The target is 50S ribosomal protein L38e, a small protein of the large ribosomal subunit. The site on it is made largely of strands and loops rich in lysine and arginine, and the binder is an antibody Fv.

Target sequence: MPKQIHNIDKFLELSEDAEECRVKRGKDQVKLKLRTRSYLYTLIVEPQKAEELLQQIKCQVVEARTGAEEA

Starting design: VH: QVQLQQSGPRLVRPSQTLSLTCAISGDSISNRGAQHSWIRQSPSRGLEWLGRTLYFRGQLNDYAVSVKSRITVNPDTSRNQFTLQLNSVTPEDTALYYCARVTYDLDDDYTEIYYWGQGTLVTVSS VL: QSALTQPASVSGSPGQSITISCTGTSSGVDDDFDASWYQQHPDKAPKVLLYEVSKRPSGVSSRFSGSKSGNTASLTISGLQAEDQADYHCSSEVQGEYVVFGGGTKLTVL

Predicted complex (target, then binder):
């Protein structure tokens, strides 16, 4: 199930048990998506913050497919 | 268009195993953004989620506590279907049984959420 | 004994708005309560109306809206119509039980 979260510390905590983090890059924001057992958690951050967080997560990072831009 | 078609017997004797099948058309059961569930409905208990099968670091099953000791949900990728097996049934297991599928796109925020089978009324009696 | 509590029934007149509540216990639901809502007409399978509290799938009327406050989710139906007469169920993932449904609410349109 998709679920948006806003707390960065919770995102990092969840990333320890996530199968993968999918990265969807937009114009002014980046979506970091953690695939967990029950939810696909989405954190929306600025590009610079996204790069900082990606250095800290322990799960596999996958670039999202570029089929549809976020409107 | 995704559709779910249920099949299986409508009468089961007490102590036997209730077995139902849900066939999926229009998409693969192996879609990583999909989860497949069994849900039942009775006048006394309302809607009751029984369990699901999903892929997360391998094929996994999650079962409701109330039936965990008696339930098995199995995917069959070659036939694009999944089954419910509920052992040691009693008249309390008499219900309208539904299969359901939830999907979401791993790369997109927007999905169709649920597809439901047509329902199978299963009676457990002597 | 459901971890999600709904009123047994609600009623309204055509053209009015009504609200159905779904309340989880603080010990029974996820710490970020994430309700789904289903409409069920007699002899039909449930149909999803809302997920993630307020999101509508394609094909669901904007007359159906959702919100939450604390452990209570609300379904609001505006501009009631006769065909809105149905049973309404909420659901959520509950820690230790995975998915739980509320007891359901019968809506009567008078």
């Amino acid at each position: 199930m998709p679920k948006q979260i806003h707390n960065i510390d919770k995102f990092l905590e969840l990333s320890e048990d996530a199968e993968e983090c999918r990265v969807k890059r937009g114009k002014d924001q980046v979506k970091l998506k953690l695939r967990t057992r029950s939810y696909l958690y989405t954190l929306i951050v600025e590009p610079q913050k996204a790069e900082e967080l990606l250095q800290q997560i322990k799960c596999q990072v996958v670039e999202a497919r570029t089929g549809a831009e976020e409107a | 268009q995704v559709q779910l078609q249920q099949s299986g017997p409508r009468l089961v004797r007490p102590s036997q195993t209730l077995s139902l099948t849900c066939a999926i058309s229009g998409d693969s059961i192996s879609n990583r953004g999909a989860q497949h569930s069994w849900i039942r409905q009775s006048p006394s208990r309302g809607l009751e989620w029984l369990g699901r099968t999903l892929y997360f670091r391998g094929q996994l099953n999650d079962y409701a506590v109330s039936v965990k000791s008696r339930i098995t949900v199995n995917p069959d990728t070659s036939r694009n279907q999944f089954t419910l097996q509920l052992n040691s049934v009693t008249p309390e297991d008499t219900a309208l049984y539904y299969c359901a599928r939830v999907t979401y796109d791993l790369d997109d925020d927007y999905t169709e959420i649920y597809y439901w089978g047509q329902g199978t009324l299963v009676t457990v009696s002597s | 004994q459901s971890a999600l509590t709904q009123p047994a029934s609600v009623s309204g007149s055509p053209g009015q708005s009504i609200t159905i509540s779904c309340t989880g216990t603080s010990s029974g639901v996820d710490d970020d309560f994430d309700a789904s809502w289903y409409q069920q007409h007699p002899d039909k399978a449930p149909k999803v109306l809302l997920y993630e509290v307020s999101k509508r799938p394609s094909g669901v009327s904007s007359r159906f809206s959702g919100s939450k406050s604390g452990n209570t989710a609300s379904l609001t139906i505006s501009g009631l119509q006769a065909e809105d007469q149905a049973d309404y169920h909420c659901s959520s993932e509950v820690q230790g039980e995975y998915v739980v449904f509320g007891g359901g609410t019968k809506l009567t349109v008078l």

All structures and effects on binding here are computed, not measured, with each outcome reflecting how a predicted interface is judged. Numbering runs sequentially along each chain. Binder residues are marked heavy or light, and unmarked residues belong to the target. Each design is built on and compared with the best so far, the incumbent.

What does heavy D107N, in CDR-H3, do? The design ranks about the same, and the incumbent stays. The aspartate forms a salt bridge with Arg22 and also contacts Lys24, Lys33, Ala64 and Arg65, whereas asparagine only hydrogen-bonds to Arg22. Heavy Asp109 also loses its salt bridge to Lys33, so this network appears to have some slack.

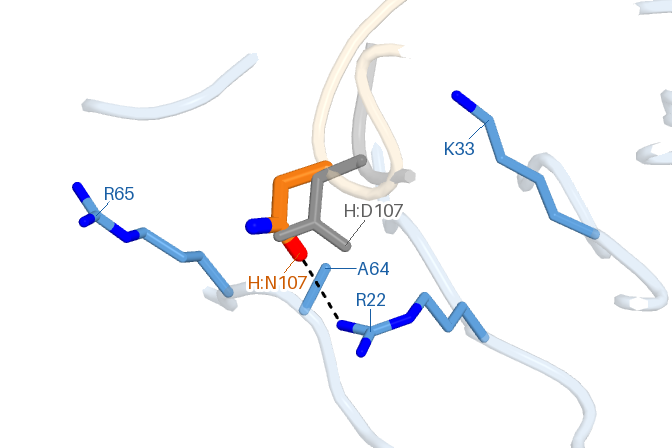
Heavy D107N near Arg22, Lys33, Ala64 and Arg65, with the old side chain gray, the new one orange and target residues blue. Only one of the repeated predictions is pictured each time, with dashes for its possible hydrogen bonds; the description keeps to bonds found in a majority of the models.

How do heavy F56L in CDR-H2 and heavy D107I fare together? They rank far worse. The phenylalanine lies against Glu19, Thr36 and Arg37, and the aspartate sits among basic residues. Aliphatic replacements may suit both spots poorly, but the new pose is too uncertain to tell.

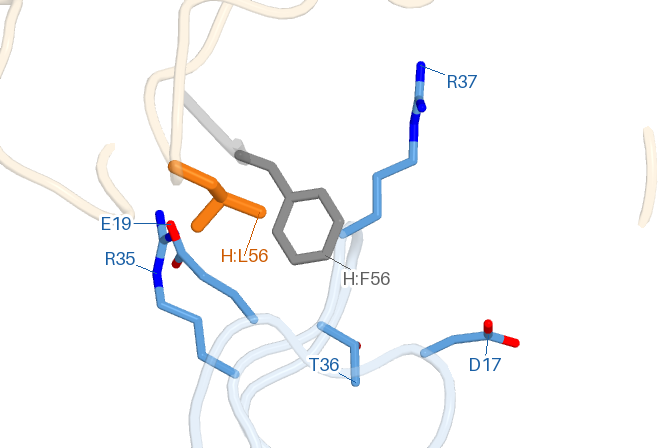
Heavy F56L laid onto the incumbent's pose, beside Glu19, Thr36 and Arg37.

What follows from heavy R52S, R57S, L106W and D107Y? The design ranks worse. In the incumbent, the two CDR-H2 arginines hydrogen-bond to Ser38 and the backbone of Asp17 and Ala18, while the leucine rests on Arg22 and Arg35. No reliable pose emerges, though shortened donors and a lost acid are plausible costs.

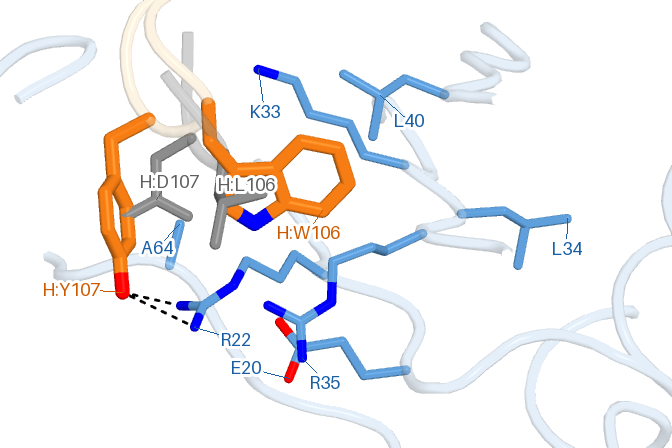
Heavy D107Y and L106W near Arg22, Lys33 and Arg35.

Does light D31Q, in CDR-L1, matter? The ranking hardly moves, so the change is not kept. Neither side chain touches the target consistently, which may be why the charge is dispensable.

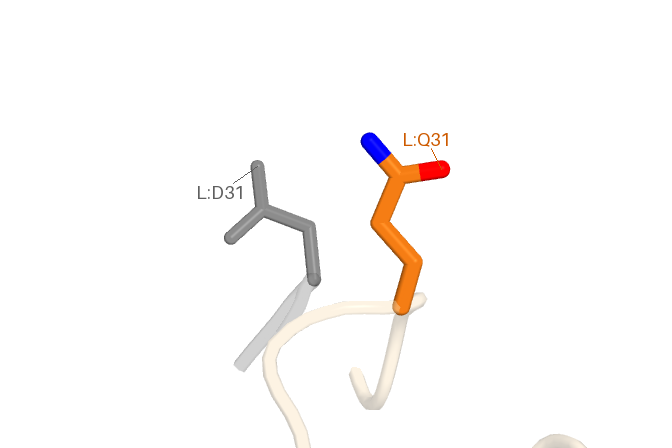
Light D31Q, with the old binder laid onto the new pose and no target residue close enough to draw.

What if heavy R52Q accompanies heavy D109Y? This pair ranks far worse. Glutamine removes a positive charge beside Arg37, but tyrosine cannot reproduce the aspartate's salt bridges to Lys31 and Lys33. With the binder's placement unresolved, neither change can be singled out.

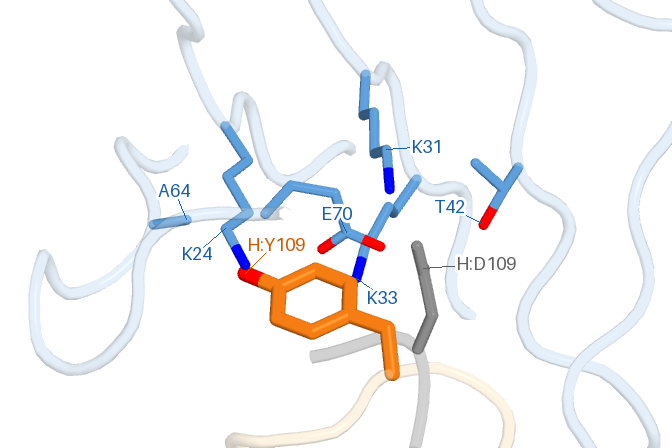
Heavy D109Y laid onto the incumbent's pose, near Lys24, Lys31 and Lys33.

Where does light D32M land? It ranks level with the incumbent, which remains. Methionine loses the aspartate's packing against Lys3 but keeps the backbone hydrogen bond to it, an interaction that needs no particular side chain.

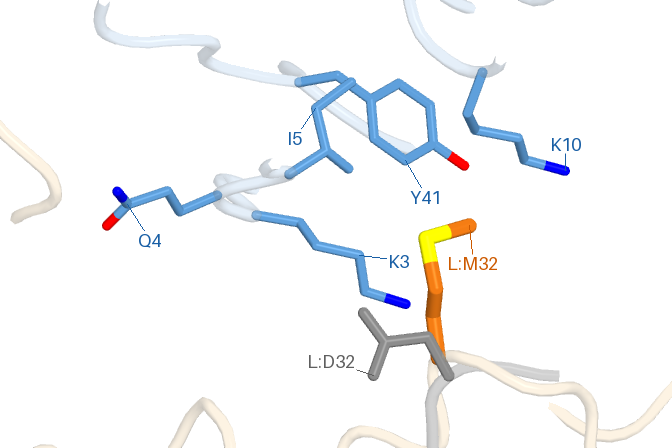
Light D32M near Lys3, Gln4 and Tyr41.

What comes of heavy R52L, Y104L and D109Y with light D30M? Together they rank worse. Light Asp30 has no persistent contact, but the heavy changes remove the donor to Ser38, a ring against Met1, Pro2 and Leu40, and the acid paired with Lys31 and Lys33. The prediction is too unsure to show what replaces them.

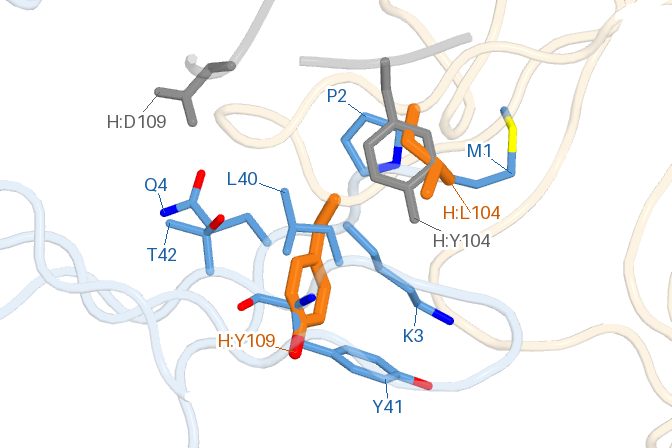
Heavy D109Y and Y104L laid onto the incumbent's pose, near Met1, Pro2 and Leu40.

How does heavy F56Q with light D32H compare? It ranks worse and has no dependable pose. Since methionine is tolerated at light 32, losing the ring against Glu19, Thr36 and Arg37 is the likelier cause, although histidine beside Lys3 could contribute.

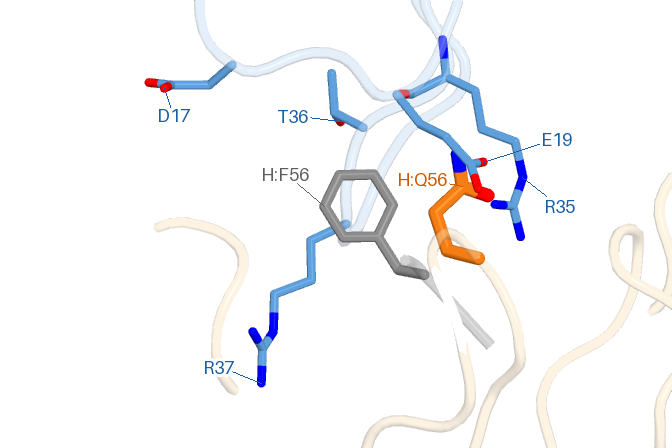
Heavy F56Q laid onto the incumbent's pose, beside Glu19, Thr36 and Arg37.

What is the effect of light D34W? The design ranks about the same and is set aside. Aspartate and tryptophan both lie against Lys3, suggesting that this CDR-L1 position has room for a ring.

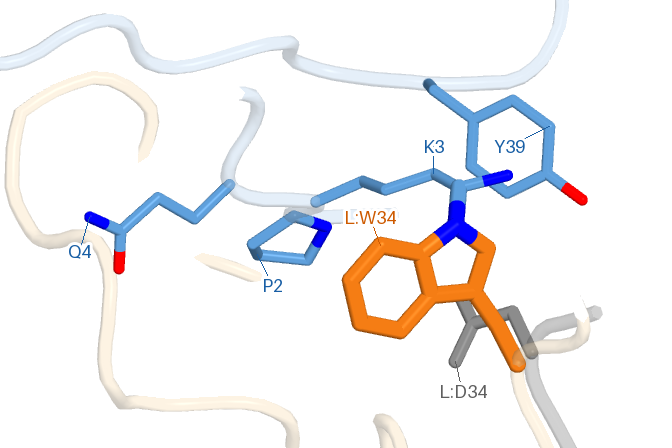
Light D34W near Pro2, Lys3, Gln4 and Tyr39.

What about heavy V102A, in CDR-H3? It ranks better and becomes the incumbent. Alanine touches Met1 just as valine does. Elsewhere, heavy Arg32 gains packing with Arg35 and heavy Arg57 a backbone hydrogen bond to Glu19, while some contact with Arg65 and Tyr39 goes. The smaller residue may let the loops settle, but the contacts offer no clear explanation.

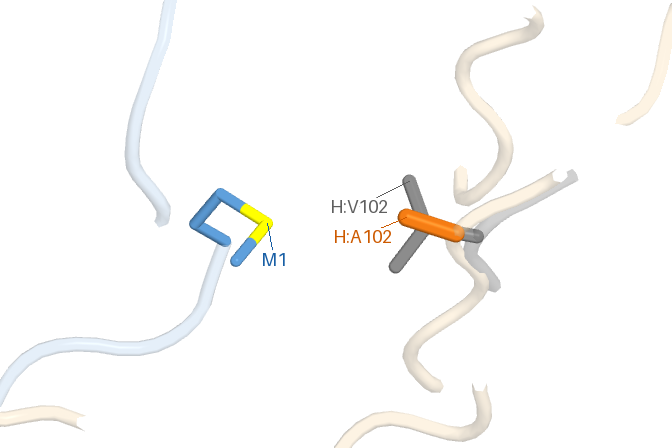
Heavy V102A beside Met1.

How do heavy L106E and Y110D fare with light D34Y and E93D? The design ranks better, and all four are carried forward. Heavy Glu106 trades leucine's packing for a salt bridge with Arg35, and heavy Asp110 reaches Pro2 and pairs with Lys33 where tyrosine had no lasting contact. Light Tyr34 exchanges a salt bridge to Lys3 for a hydrogen bond to the Gln4 backbone, while light Asp93 rests against Tyr39 instead of hydrogen-bonding to it. Matching acids to basic strands probably helps, though no change is isolated.

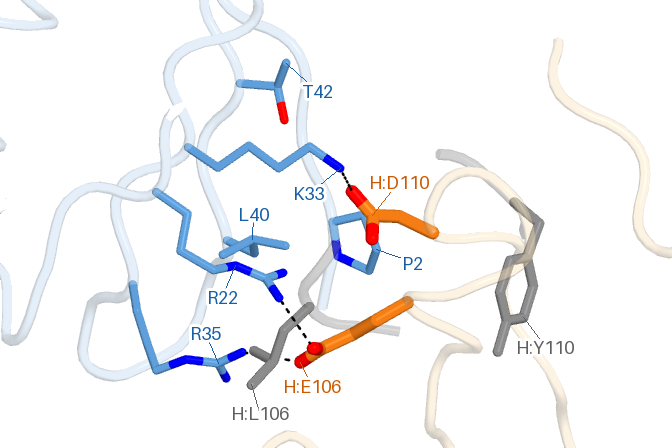
Heavy L106E and Y110D near Pro2, Lys33 and Arg35.

Does heavy L60N, in CDR-H2, make a difference? It ranks on a par with the incumbent and is not adopted. Leucine packs against Arg37, whereas asparagine only grazes it, so that contact seems to count for little.

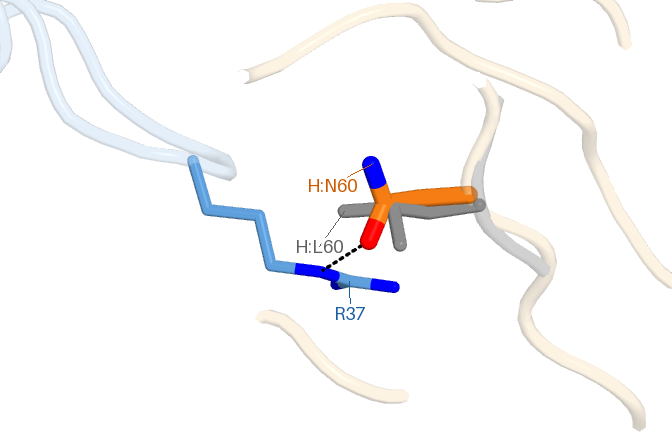
Heavy L60N beside Arg37.

What happens with heavy F56Y, R57Q, Y104I and E112K? The combination ranks worse. Heavy Tyr56 adds hydrogen bonds to the backbone of Asp17 and Glu19, but glutamine loses the arginine's bond to the Ala18 backbone. Isoleucine keeps the packing at heavy 104 without the hydrogen bond to Arg35, and lysine touches Met1 and Pro2 as glutamate does. The lost bonds, or added positive charge near a basic target, may be responsible.

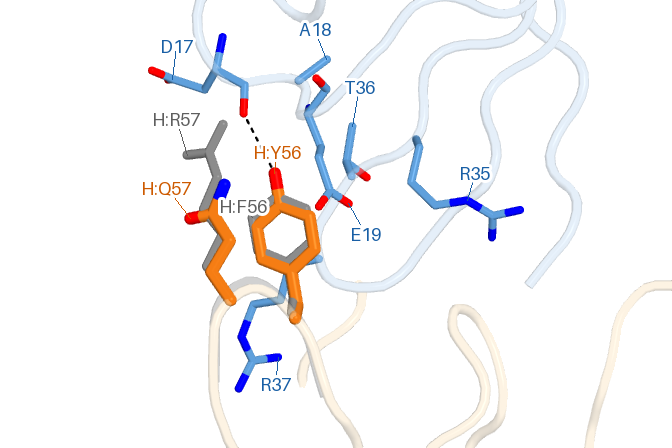
Heavy F56Y and R57Q near Asp17, Ala18 and Glu19.

Where do heavy R32P and H36W, both in CDR-H1, leave the design? It ranks better and takes over as incumbent. The arginine pairs with Glu19 and Glu20 but sits close to the like-charged Arg35; proline gives up those salt bridges and makes a backbone hydrogen bond to Arg35. Neither residue at heavy 36 holds a target contact. The pose shifts, and heavy Arg52 and heavy Tyr55 regain hydrogen bonds to Ser38 and Arg35 respectively. Less repulsion or a reshaped loop could explain the gain.

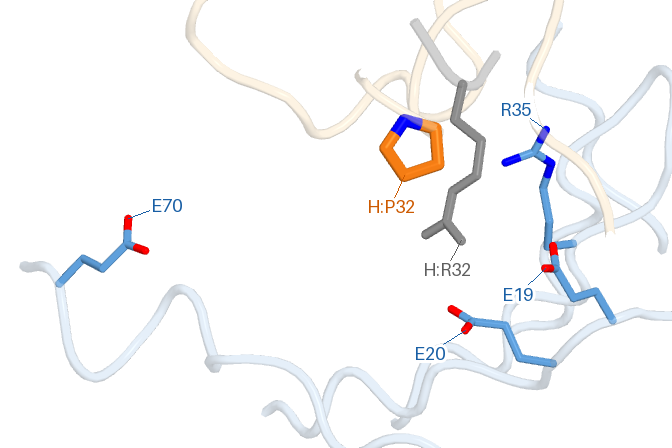
Heavy R32P near Glu19, Glu20 and Arg35.

What do light D32L and D93P do? They rank far worse, leaving the pose in doubt. Light Asp32 now forms a salt bridge with Lys3, and light Asp93 hydrogen-bonds to Tyr39. Neither new side chain can do that job, and proline may also distort CDR-L3.

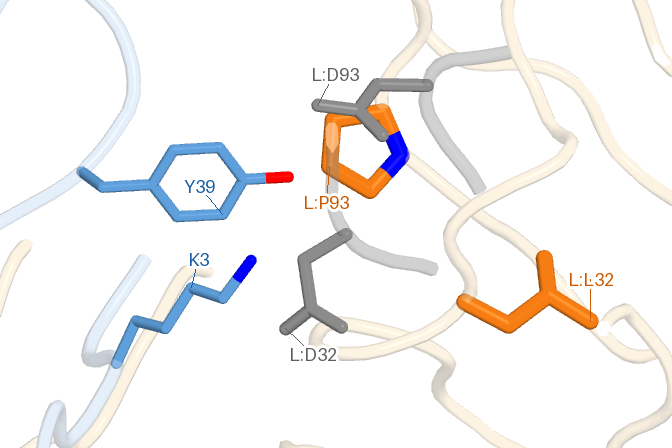
Light D93P and D32L laid onto the incumbent's pose, beside Lys3 and Tyr39.

How about heavy Q35L and T103R with light D32L and Y51F? This design ranks far worse. The glutamine bonds to the Ser38 backbone, the threonine brushes Met1 and Pro2, the aspartate pairs with Lys3, and the framework tyrosine lies on Pro2. Lost polar partners or a bulky cation may be at fault, but there is no trustworthy pose to check.

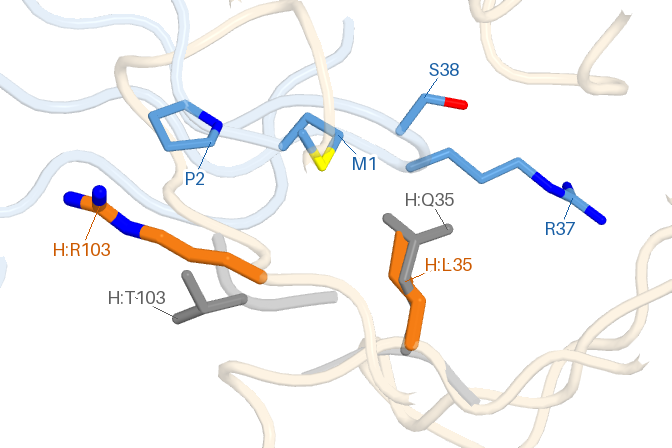
Heavy Q35L and T103R laid onto the incumbent's pose, near Met1, Pro2 and Ser38.

What results from heavy P32W, R57Q and D107M with light S36K? The design ranks far worse and cannot be placed with confidence. It removes the proline by Arg35, the arginine bonded to Asp17 through Glu19, and an aspartate that now bridges Lys24, Lys31 and Lys33. It also puts lysine where serine skims Met1. Poorer charge matching is one reasonable inference.

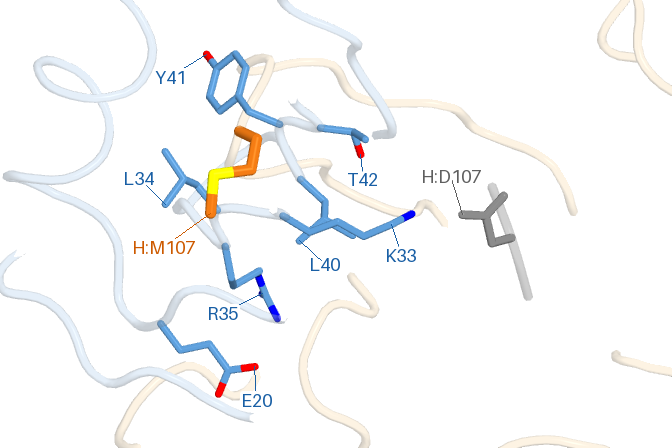
Heavy D107M laid onto the incumbent's pose, near Lys33, Arg35 and Leu40.

The best design overall carries heavy R32P, H36W, V102A, L106E and Y110D with light D34Y and E93D. It ranks far better than the start, and its interface is confidently predicted.

Final design: VH: QVQLQQSGPRLVRPSQTLSLTCAISGDSISNPGAQWSWIRQSPSRGLEWLGRTLYFRGQLNDYAVSVKSRITVNPDTSRNQFTLQLNSVTPEDTALYYCARATYDEDDDDTEIYYWGQGTLVTVSS VL: QSALTQPASVSGSPGQSITISCTGTSSGVDDDFYASWYQQHPDKAPKVLLYEVSKRPSGVSSRFSGSKSGNTASLTISGLQAEDQADYHCSSDVQGEYVVFGGGTKLTVL

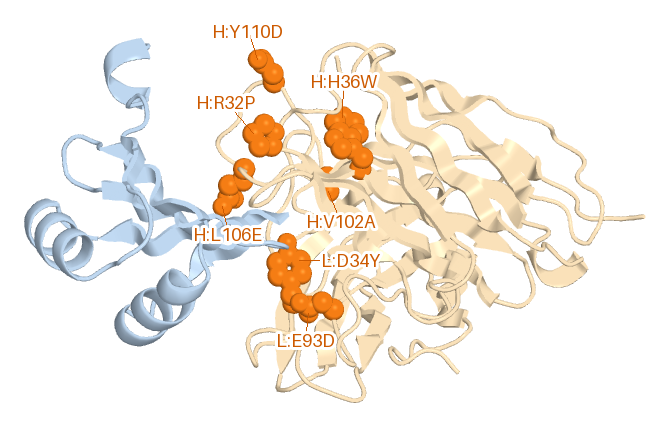
The final complex, with the target pale blue, the binder pale orange and side chains that differ from the start as orange spheres.

The predictions favor acids facing this target's basic residues: heavy Asp105 at Lys33, heavy Asp107 among Lys24, Lys31 and Lys33, heavy Asp62 at Arg37, and light Asp30 and light Asp32 at Lys3. Overall charge may matter more than exact pairings, since the salt bridges of heavy Glu106 and heavy Asp110 do not survive the shift in pose.

They also favor aromatic rings at heavy 56 and 104 along the stretch from Arg35 to Leu40, and at light 34 against Lys3 and Tyr39. Heavy Gln35, heavy Arg52, heavy Arg57 and light Asp93 supply hydrogen bonds. Alanine is preferred to valine at heavy 102, and proline at heavy 32 does well in company with tryptophan at heavy 36. What the predictions discourage is stripping several rings, acids or hydrogen-bonding side chains at once, though every such setback involves multiple changes and proves no single residue essential.